Variants of an antibody Fv against a DUF86 domain-containing protein

The target was a DUF86 domain-containing protein from Actinomycetota, possibly one domain of the full protein. The site was a largely helical surface that mixed nonpolar patches with charged side chains. All structures and effects on binding described here were computed, and none was measured.

Target sequence: MTASRDDRLRRRLRDLQRFADDAAYTVELGAAAYLEDSSYGRVLRNNGRHIVVQVATVVEKLPPEFKAEYPDVDWVAIGRMRNLIAHHYDNVDDRLVFAALQRRIPALIERLFRDNGAS

Starting Fv, heavy and light variable domains: VH: QVQLVQSGAEVKKPGASVKVSCKASGYTYTRQGFNWVRQAPGQGLEWMGIISLRRGSAFYAQKVQGRVTMTADTSTSTAYMDLRSLRSDDTAVYYCARATRKYLIGSMEVWGQGTTVTVSS VL: DIVMTQTPLSLSVTPGQPASISCKSSQSFENEFVQTMLYWYLQKPGQPPQLLIYEASNRASGVPDRFSGSGSGTDFTLKISRVEAEDVGIYYCMQDLVLPATFGQGTKVEIK

Predicted structure:
Amino acid sequence: MTASRDDRLRRRLRDLQRFADDAAYTVELGAAAYLEDSSYGRVLRNNGRHIVVQVATVVEKLPPEFKAEYPDVDWVAIGRMRNLIAHHYDNVDDRLVFAALQRRIPALIERLFRDNGAS
Amino acid sequence: QVQLVQSGAEVKKPGASVKVSCKASGYTYTRQGFNWVRQAPGQGLEWMGIISLRRGSAFYAQKVQGRVTMTADTSTSTAYMDLRSLRSDDTAVYYCARATRKYLIGSMEVWGQGTTVTVSS
Amino acid sequence: DIVMTQTPLSLSVTPGQPASISCKSSQSFENEFVQTMLYWYLQKPGQPPQLLIYEASNRASGVPDRFSGSGSGTDFTLKISRVEAEDVGIYYCMQDLVLPATFGQGTKVEIK
């Protein structure tokens, strides 16, 4: 049972890395493209919202004892992002979603995967 | 070291255009576009817009909309700001600025040296 | 657009004395998506702006600990605990939370 729990944790951390890579790619296309009033911009914004939801969903499944090792991470804010997107879709400010892709998600990954900190 | 090096000073007449360049060096990759900020003599900083290197799309401040084109050349890591239909109140120092890699502290962490553009009749 | 309003616009300080600069925004920075994207810059005479404070309260690399930023919501403050001659210049607050990025008007700090 312990091995199965360690395997699930390892898989979830790998998923976070993948979603952070998607966030980085989206940010590299630029805020102007992301916010553009066009089909291209809409596709990017839908993608950005989905990345945030994916990250928050994985974070929710992380063991409480694992999250306790990182008290400097704002785990509550990450969960709230998902709720806002899920329940207030038409009122979500995509400029703030882009800021999350640019700042919060990469910061989370750097903190969890630092050479001296993360499993 | 990451650096932004801009083109030299320009003197223009009203109605002309100016193209300022900003070359980035020391970057291993780009995650942010180039911001352009100007400062008229004795005045504050005014953000003009941002250009993405990958897609080349730009977002412009309303005050300069319609007169500015921002472009980038990824092969030379160089951004350009082309301001048309120059007026005397476009006299300013023009700066480029951008973030550093990896962990983003802010969009305008590194600044070019500035390019003085003088518009006089 | 988010309007950033600085006070005072000019400040004359005796060396070694404290200084305080206020920045007020037209919209709140409180949100669940990102930390406060509020910045302070110093432009020394004849130089481009340099970053002092990021995310309202974090000092940029190499910035002396006499500089501190604080605030939340719409009200932000830059403090210099002991002003030195090298601190002369114009201080700007800036937001890049949403486009367009916007600066305050600037606060000129000089030694009397």

Binder residues carry the prefix H: or L: for the heavy or light chain, and residues without a prefix belong to the target. Numbering runs sequentially along each chain and follows no antibody scheme. Each variant was made from, and compared with, the best design at that point, called the parent.

The first variant carried H:p.Arg31Lys in CDR-H1, where the arginine lay against Glu28. The prediction was that if this mutation was introduced, binding would stay about the same. The lysine also lay against Glu28, so one long, positively charged side chain apparently stood in for another in this setting. The starting design remained the parent.

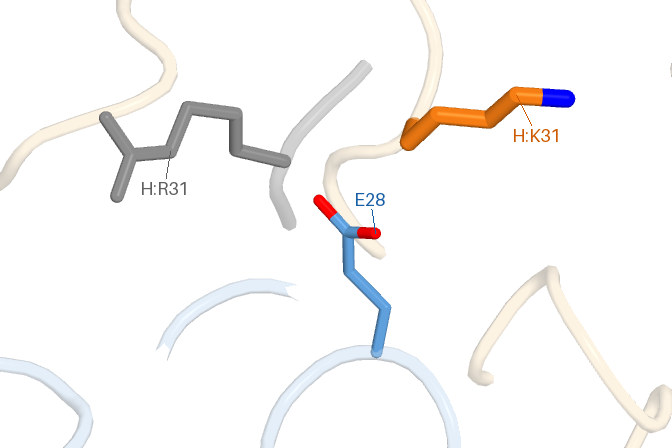
H:p.Arg31Lys beside Glu28, with the old binder laid onto the new pose; in close-ups the old side chain is gray, the new one orange and target residues blue. Here and below, any dashes link polar atoms that lie close in one sampled model; the discussion ignores those that don't recur across predictions.

H:p.Leu104Gln changed a CDR-H3 leucine that only grazed Gln102 and Arg103. The predicted affinity showed no real departure from that of the parent. The glutamine grazed the same residues, while elsewhere H:Arg55 met Glu28, H:Ser57 hydrogen-bonded to the Glu28 backbone and L:Val98 reached Leu96. With so little contact at the mutated position, its polarity probably mattered little. The mutation was not kept.

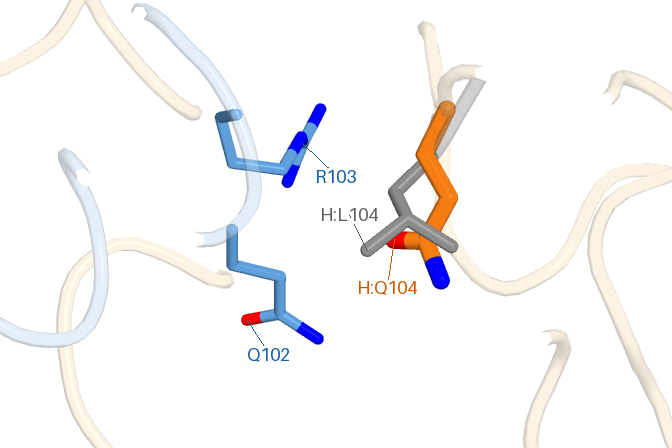
H:p.Leu104Gln with target residues Gln102 and Arg103.

In CDR-L1, L:p.Val34Tyr replaced a valine that rested on Ala99 and Arg103. The mutation left the Fv a far weaker binder in the prediction. The variant could not be placed reliably on the target, so its contacts were unknown. A likely explanation was that the large phenolic ring did not fit where a compact valine had sat close to a helix. Valine stayed.

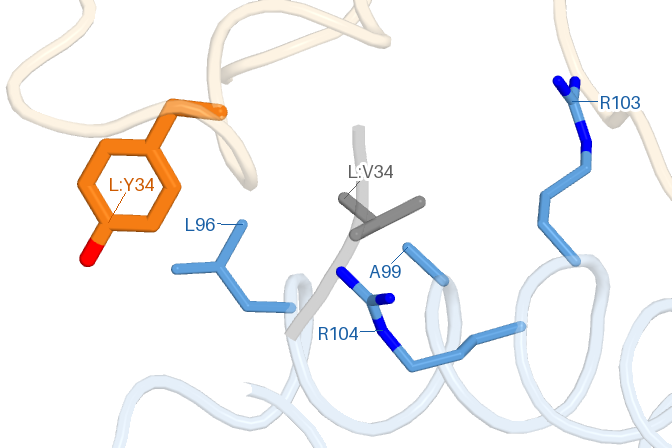
L:p.Val34Tyr laid onto the parent's pose, with Leu96, Ala99, Arg103 and Arg104.

H:p.Arg55Phe exchanged a CDR-H2 arginine that had leaned on Tyr40. The predicted affinity conferred by this mutation exceeded that of the parent. The phenylalanine lay against a different patch, made of Tyr25, Glu28 and Leu29. Its flat ring probably suited the aromatic and aliphatic surfaces there, including the nonpolar stem of the glutamate. This variant became the parent.

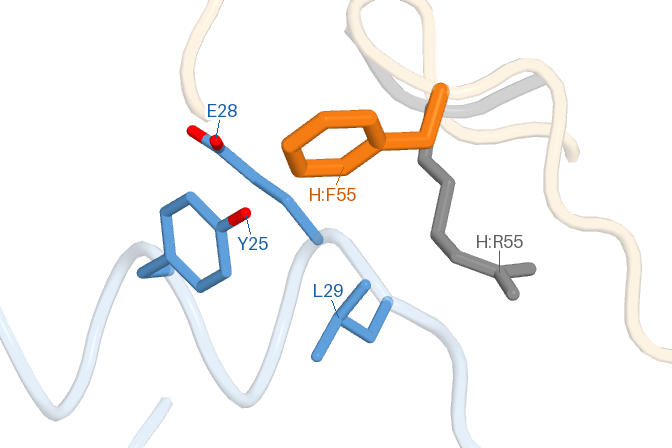
H:p.Arg55Phe with Tyr25, Glu28 and Leu29, the old binder laid onto the new pose.

L:p.Val34Ala shortened the CDR-L1 valine, which in the new parent touched Ala99 and Ala100. In terms of predicted binding, this was a large step backward. No dependable model of the complex emerged. The target alanines offered only methyl groups, so the binder probably had to supply the bulk that filled the gap, and alanine supplied too little where tyrosine had supplied too much. The mutation was dropped.

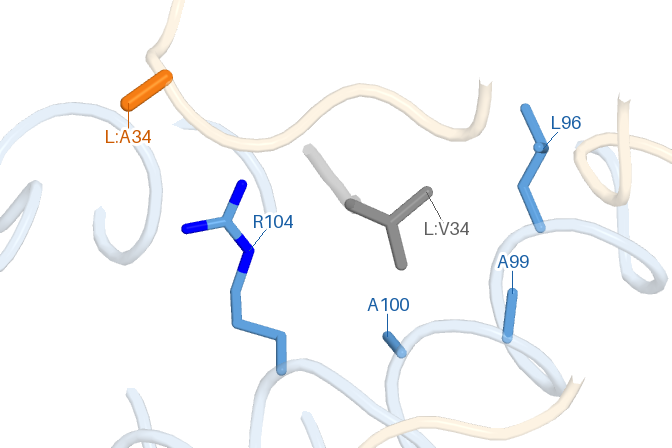
L:p.Val34Ala laid onto the parent's pose, with Leu96, Ala99, Ala100 and Arg104.

H:p.Phe55Met replaced the ring that lay on Tyr25, Glu28 and Leu29 with a flexible thioether chain. If this mutation was introduced, binding was expected to weaken sharply. The bound arrangement was too uncertain to read for contacts. Since methionine is also nonpolar, the result suggested that the patch called for the shape and rigidity of a ring as well as hydrophobicity. Phenylalanine was retained.

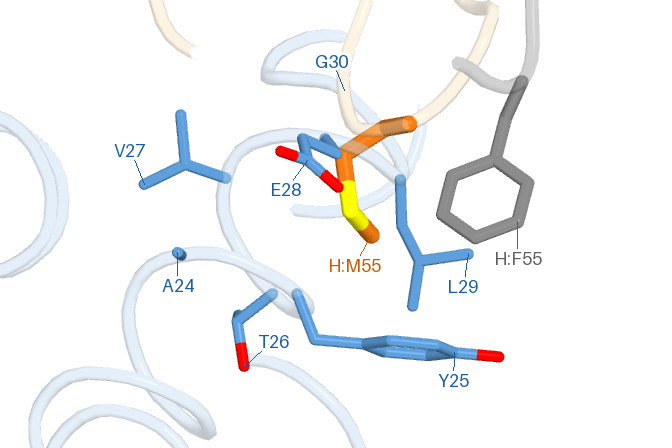
H:p.Phe55Met laid onto the parent's pose, with the target stretch from Ala24 to Gly30.

L:p.Asn31Ile altered a CDR-L1 asparagine in contact with Leu96. The computed affinity showed a steep decline from the parent, which was kept. The variant had no trustworthy placement on the target. Isoleucine might have seemed a natural partner for a leucine, and the parent's contacts did not explain the loss. Asparagine often supports turns that a beta-branched residue disfavors, so a change in loop shape was one possibility.

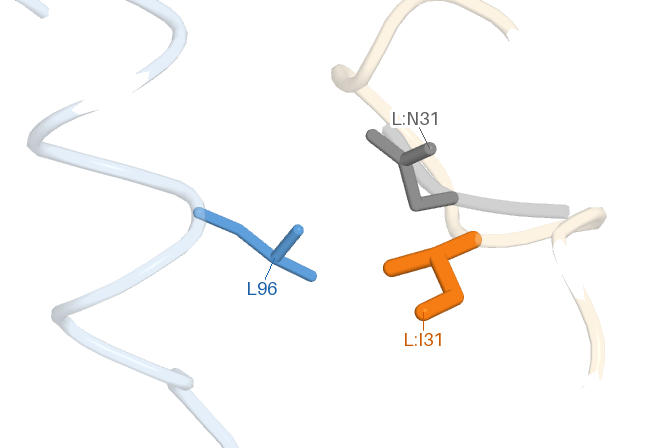
L:p.Asn31Ile laid onto the parent's pose, next to Leu96.

L:p.Phe33Lys changed a CDR-L1 residue whose ring nestled among Met81, Leu84, Ile85, Leu96, Val97 and Ala100, and whose backbone hydrogen-bonded to Arg104. The mutation was predicted to leave the Fv a much weaker binder. No credible complex was obtained. Lysine would have removed the ring from a hydrophobic pocket and put a charge in its place, and burying an unpaired charge is usually costly. The parent was unchanged.

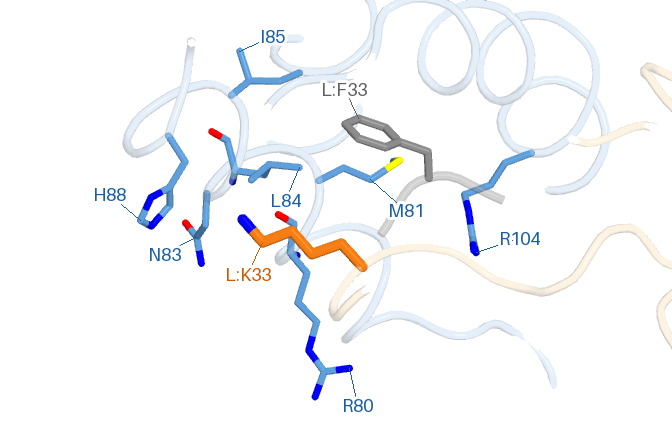
L:p.Phe33Lys laid onto the parent's pose, with target residues including Arg80, Met81, Leu84, Ile85 and Arg104.

In CDR-H2, H:p.Ser52Leu replaced a serine that hydrogen-bonded to the backbone of Glu28. The modelled affinity conferred by leucine trailed that of the parent by a wide margin, and the variant's position on the target was unresolved. Leucine has no hydroxyl to make that bond, and it was probably too bulky for so close an approach to the target's main chain. Serine stayed.

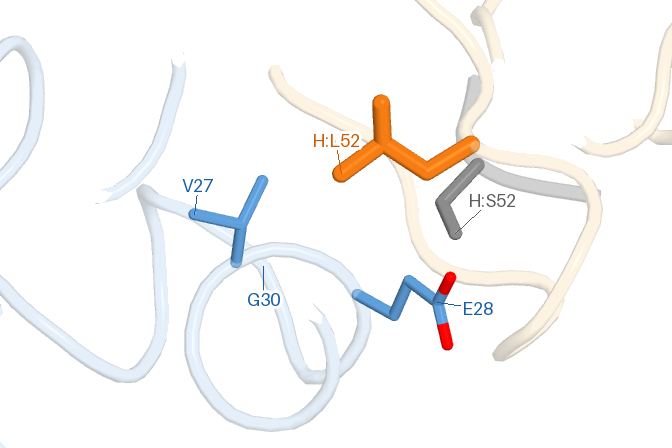
H:p.Ser52Leu laid onto the parent's pose, with Val27, Glu28 and Gly30.

H:p.Arg54Ala truncated a CDR-H2 arginine that lay along Tyr25 and Glu28 and formed a salt bridge with the latter. For binding, the mutation was computed to be a major step backward. New contacts could not be assigned with confidence. A methyl group could provide neither the charge nor the reach of arginine, and either loss may have contributed. The variant was set aside.

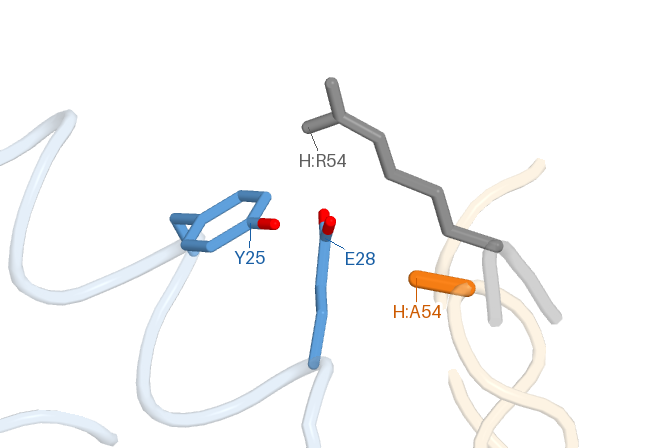
H:p.Arg54Ala with target residues Tyr25 and Glu28.

H:p.Phe59Asp put a small acidic residue in place of a CDR-H2 ring that rested on Ala31 and Ala32. The prediction was that binding would improve if this mutation was introduced. The aspartate sat against Gly30 and Ala31 and hydrogen-bonded to the backbone of Ala31 and Ala32. Elsewhere, H:Ser57 gained contact with Leu29, H:Arg101 with Glu110 and H:Tyr103 with Ala20. The target passed from a loop into a helix at Ala31, and the free amide groups at the start of a helix are good partners for a carboxylate, which probably explained the gain. This variant became the parent, now carrying H:p.Arg55Phe + H:p.Phe59Asp.

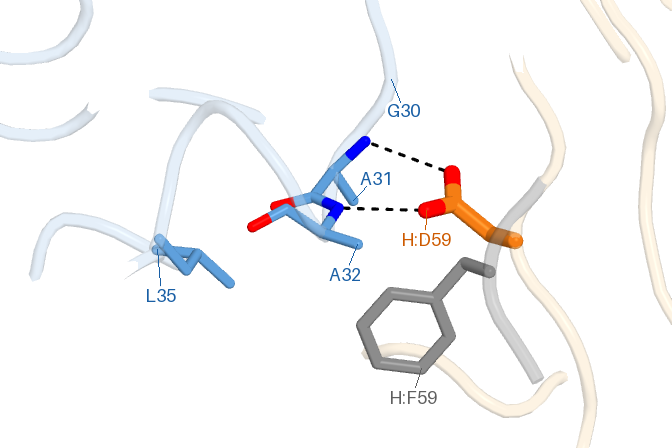
H:p.Phe59Asp with Gly30, Ala31, Ala32 and Leu35.

H:p.Arg31Lys was then tried in this parent, where the arginine only brushed Glu28. The predicted affinity showed a decline from the parent. Lysine brushed Glu28 just as lightly, and H:Leu104 picked up a contact with Pro106, so the contacts did not account for the loss. A mutation that had been neutral in the starting design was unfavorable in this background, and arginine was kept.

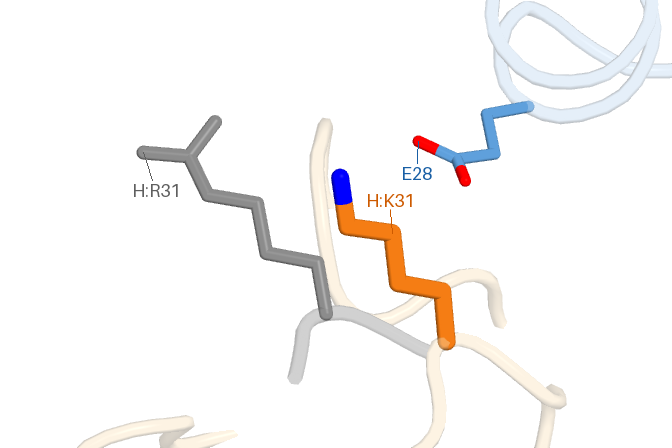
H:p.Arg31Lys with target residue Glu28.

In CDR-H3, H:p.Ile105Arg replaced an isoleucine whose side chain touched Ala24, Val27 and Glu28 and whose backbone hydrogen-bonded to Gln102 and Arg103. As modelled, the mutation left the Fv a far weaker binder. No reliable binding mode was found. Although Glu28 offered an opposite charge, the guanidinium group was probably ill suited to the nonpolar surface of Ala24 and Val27, and nearby Arg103 may have repelled it. The mutation was not carried forward.

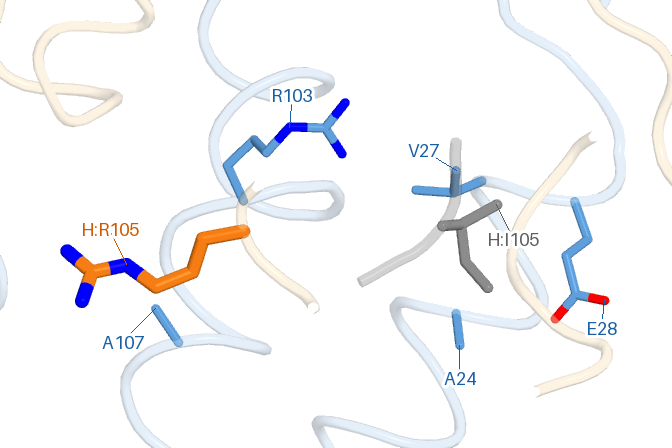
H:p.Ile105Arg laid onto the parent's pose, with Ala24, Val27, Glu28, Arg103 and Ala107.

L:p.Val34Gly removed the side chain that lay against Ala99 and Ala100. The affinity predicted with glycine fell far short of the parent's, and the complex could not be modelled with any certainty. Glycine presumably left a gap and loosened the loop. Taken with tyrosine and alanine, it pointed to a narrow range of acceptable sizes at this position, and valine again stayed.

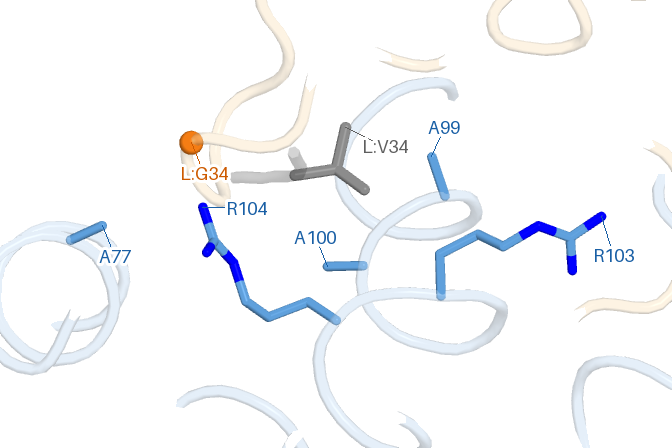
L:p.Val34Gly laid onto the parent's pose, with Ala77, Ala99, Ala100, Arg103 and Arg104.

H:p.Tyr103Phe took the hydroxyl from a CDR-H3 tyrosine that touched Ala20, Asp21, Pro106 and Ile109 and hydrogen-bonded to Asp21. In terms of computed binding, this was a large step backward. The phenylalanine kept only the contact with Pro106. Elsewhere, H:Arg31 settled against Glu28, and H:Ser57 traded its contact with Leu29 for a hydrogen bond to the Glu28 backbone. The bond from the hydroxyl to Asp21 had probably held the ring against its other partners. Tyrosine was retained.

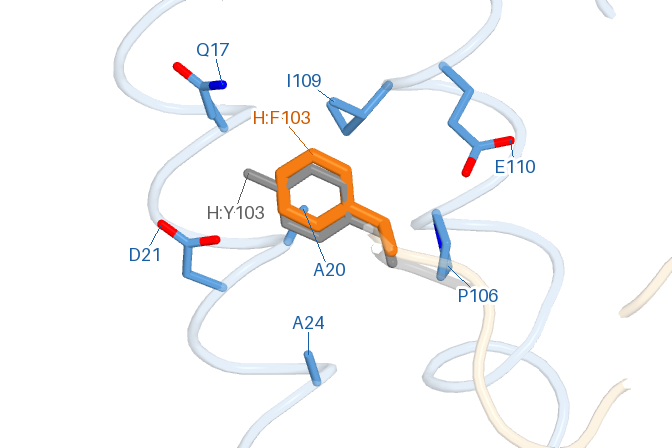
H:p.Tyr103Phe with target residues including Ala20, Asp21, Pro106 and Ile109.

H:p.Tyr103Met replaced the same tyrosine, removing both the hydroxyl that bonded to Asp21 and the ring that lay among Ala20, Pro106 and Ile109. If this mutation was introduced, binding was predicted to weaken, though less severely than with phenylalanine. The methionine lay against Gln102, with a hydrogen bond from its backbone to Arg103. H:Leu104 moved from Arg103 to Ala107 and Glu110, while H:Arg101 lost its packing against Glu110 and H:Ile105 lost Val27. The flexible side chain may have let the loop rearrange and partly offset the missing tyrosine contacts. The parent stood.

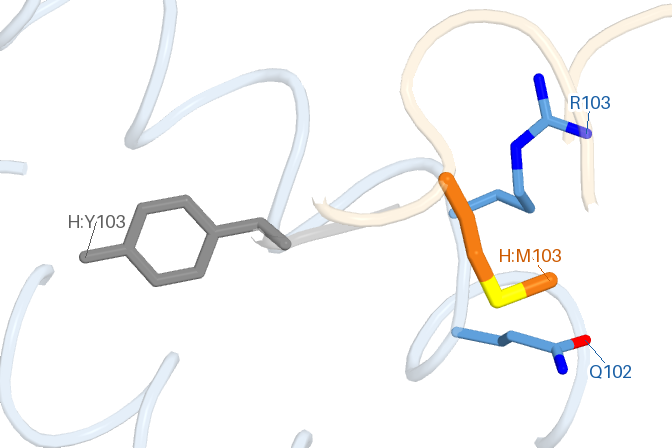
H:p.Tyr103Met with Gln102 and Arg103, the old binder laid onto the new pose.

H:p.Ile105Phe put an aromatic ring in place of the isoleucine that touched Ala24, Val27 and Glu28. The predicted affinity showed an improvement over the parent. The phenylalanine lay on Val27 and Glu28 and kept the hydrogen bonds from its backbone to Gln102 and Arg103. Contact with Ala24 was lost, and H:Arg54 no longer packed against Glu28, although their salt bridge remained. The contacts alone did not explain the gain, but a broad, uncharged ring may have covered this surface more fully. The mutation was kept.

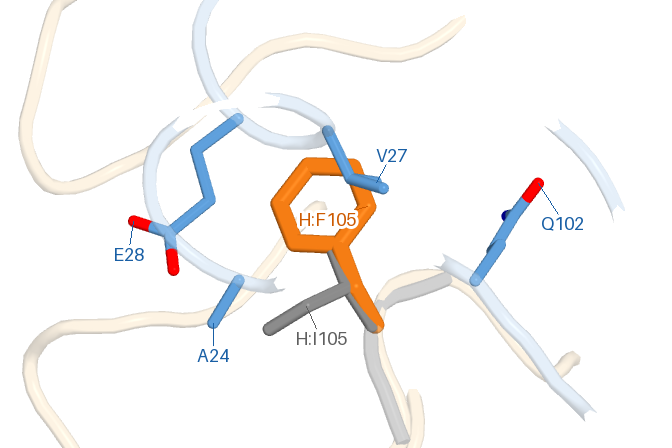
H:p.Ile105Phe with Ala24, Val27, Glu28 and Gln102.

The best design overall carried H:p.Arg55Phe + H:p.Phe59Asp + H:p.Ile105Phe. It was predicted to bind far better than the starting design, and its interface was modelled with moderate confidence.

Final Fv: VH: QVQLVQSGAEVKKPGASVKVSCKASGYTYTRQGFNWVRQAPGQGLEWMGIISLRFGSADYAQKVQGRVTMTADTSTSTAYMDLRSLRSDDTAVYYCARATRKYLFGSMEVWGQGTTVTVSS VL: DIVMTQTPLSLSVTPGQPASISCKSSQSFENEFVQTMLYWYLQKPGQPPQLLIYEASNRASGVPDRFSGSGSGTDFTLKISRVEAEDVGIYYCMQDLVLPATFGQGTKVEIK

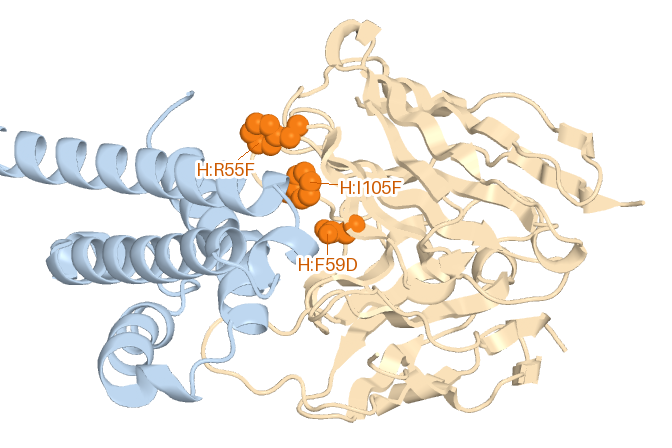
The whole final complex, with the target pale blue, the binder pale orange and the side chains that differ from the start as orange spheres.

The predictions favored a binder that gathered its heavy-chain loops around the target stretch from Tyr25 to Ala32. Aromatic rings did best at H:55 and H:105, on the surface around Glu28. That glutamate was held by a salt bridge from H:Arg54 and by a hydrogen bond from the small H:Ser52 to its backbone. At H:59, an aspartate able to bond to the start of the helix was preferred to a ring. H:103 called for tyrosine, with its hydroxyl within reach of Asp21.

On the light chain, the predictions favored phenylalanine at L:33 for the hydrophobic pocket, valine at L:34 against Ala99 and Ala100, and asparagine at L:31 beside Leu96. The final model also paired L:Asp96 and L:Tyr39 with Arg103, L:Glu32 with Arg80 and H:Arg101 with Glu110, although no variant tested these positions. The changes to avoid were positive charge at L:33 or H:105, a flexible chain at H:55, bulk at H:52, truncation at H:54, and a smaller or much larger residue at L:34. Even conservative exchanges carried predicted costs, as with phenylalanine at H:103 and, depending on the parent, lysine at H:31.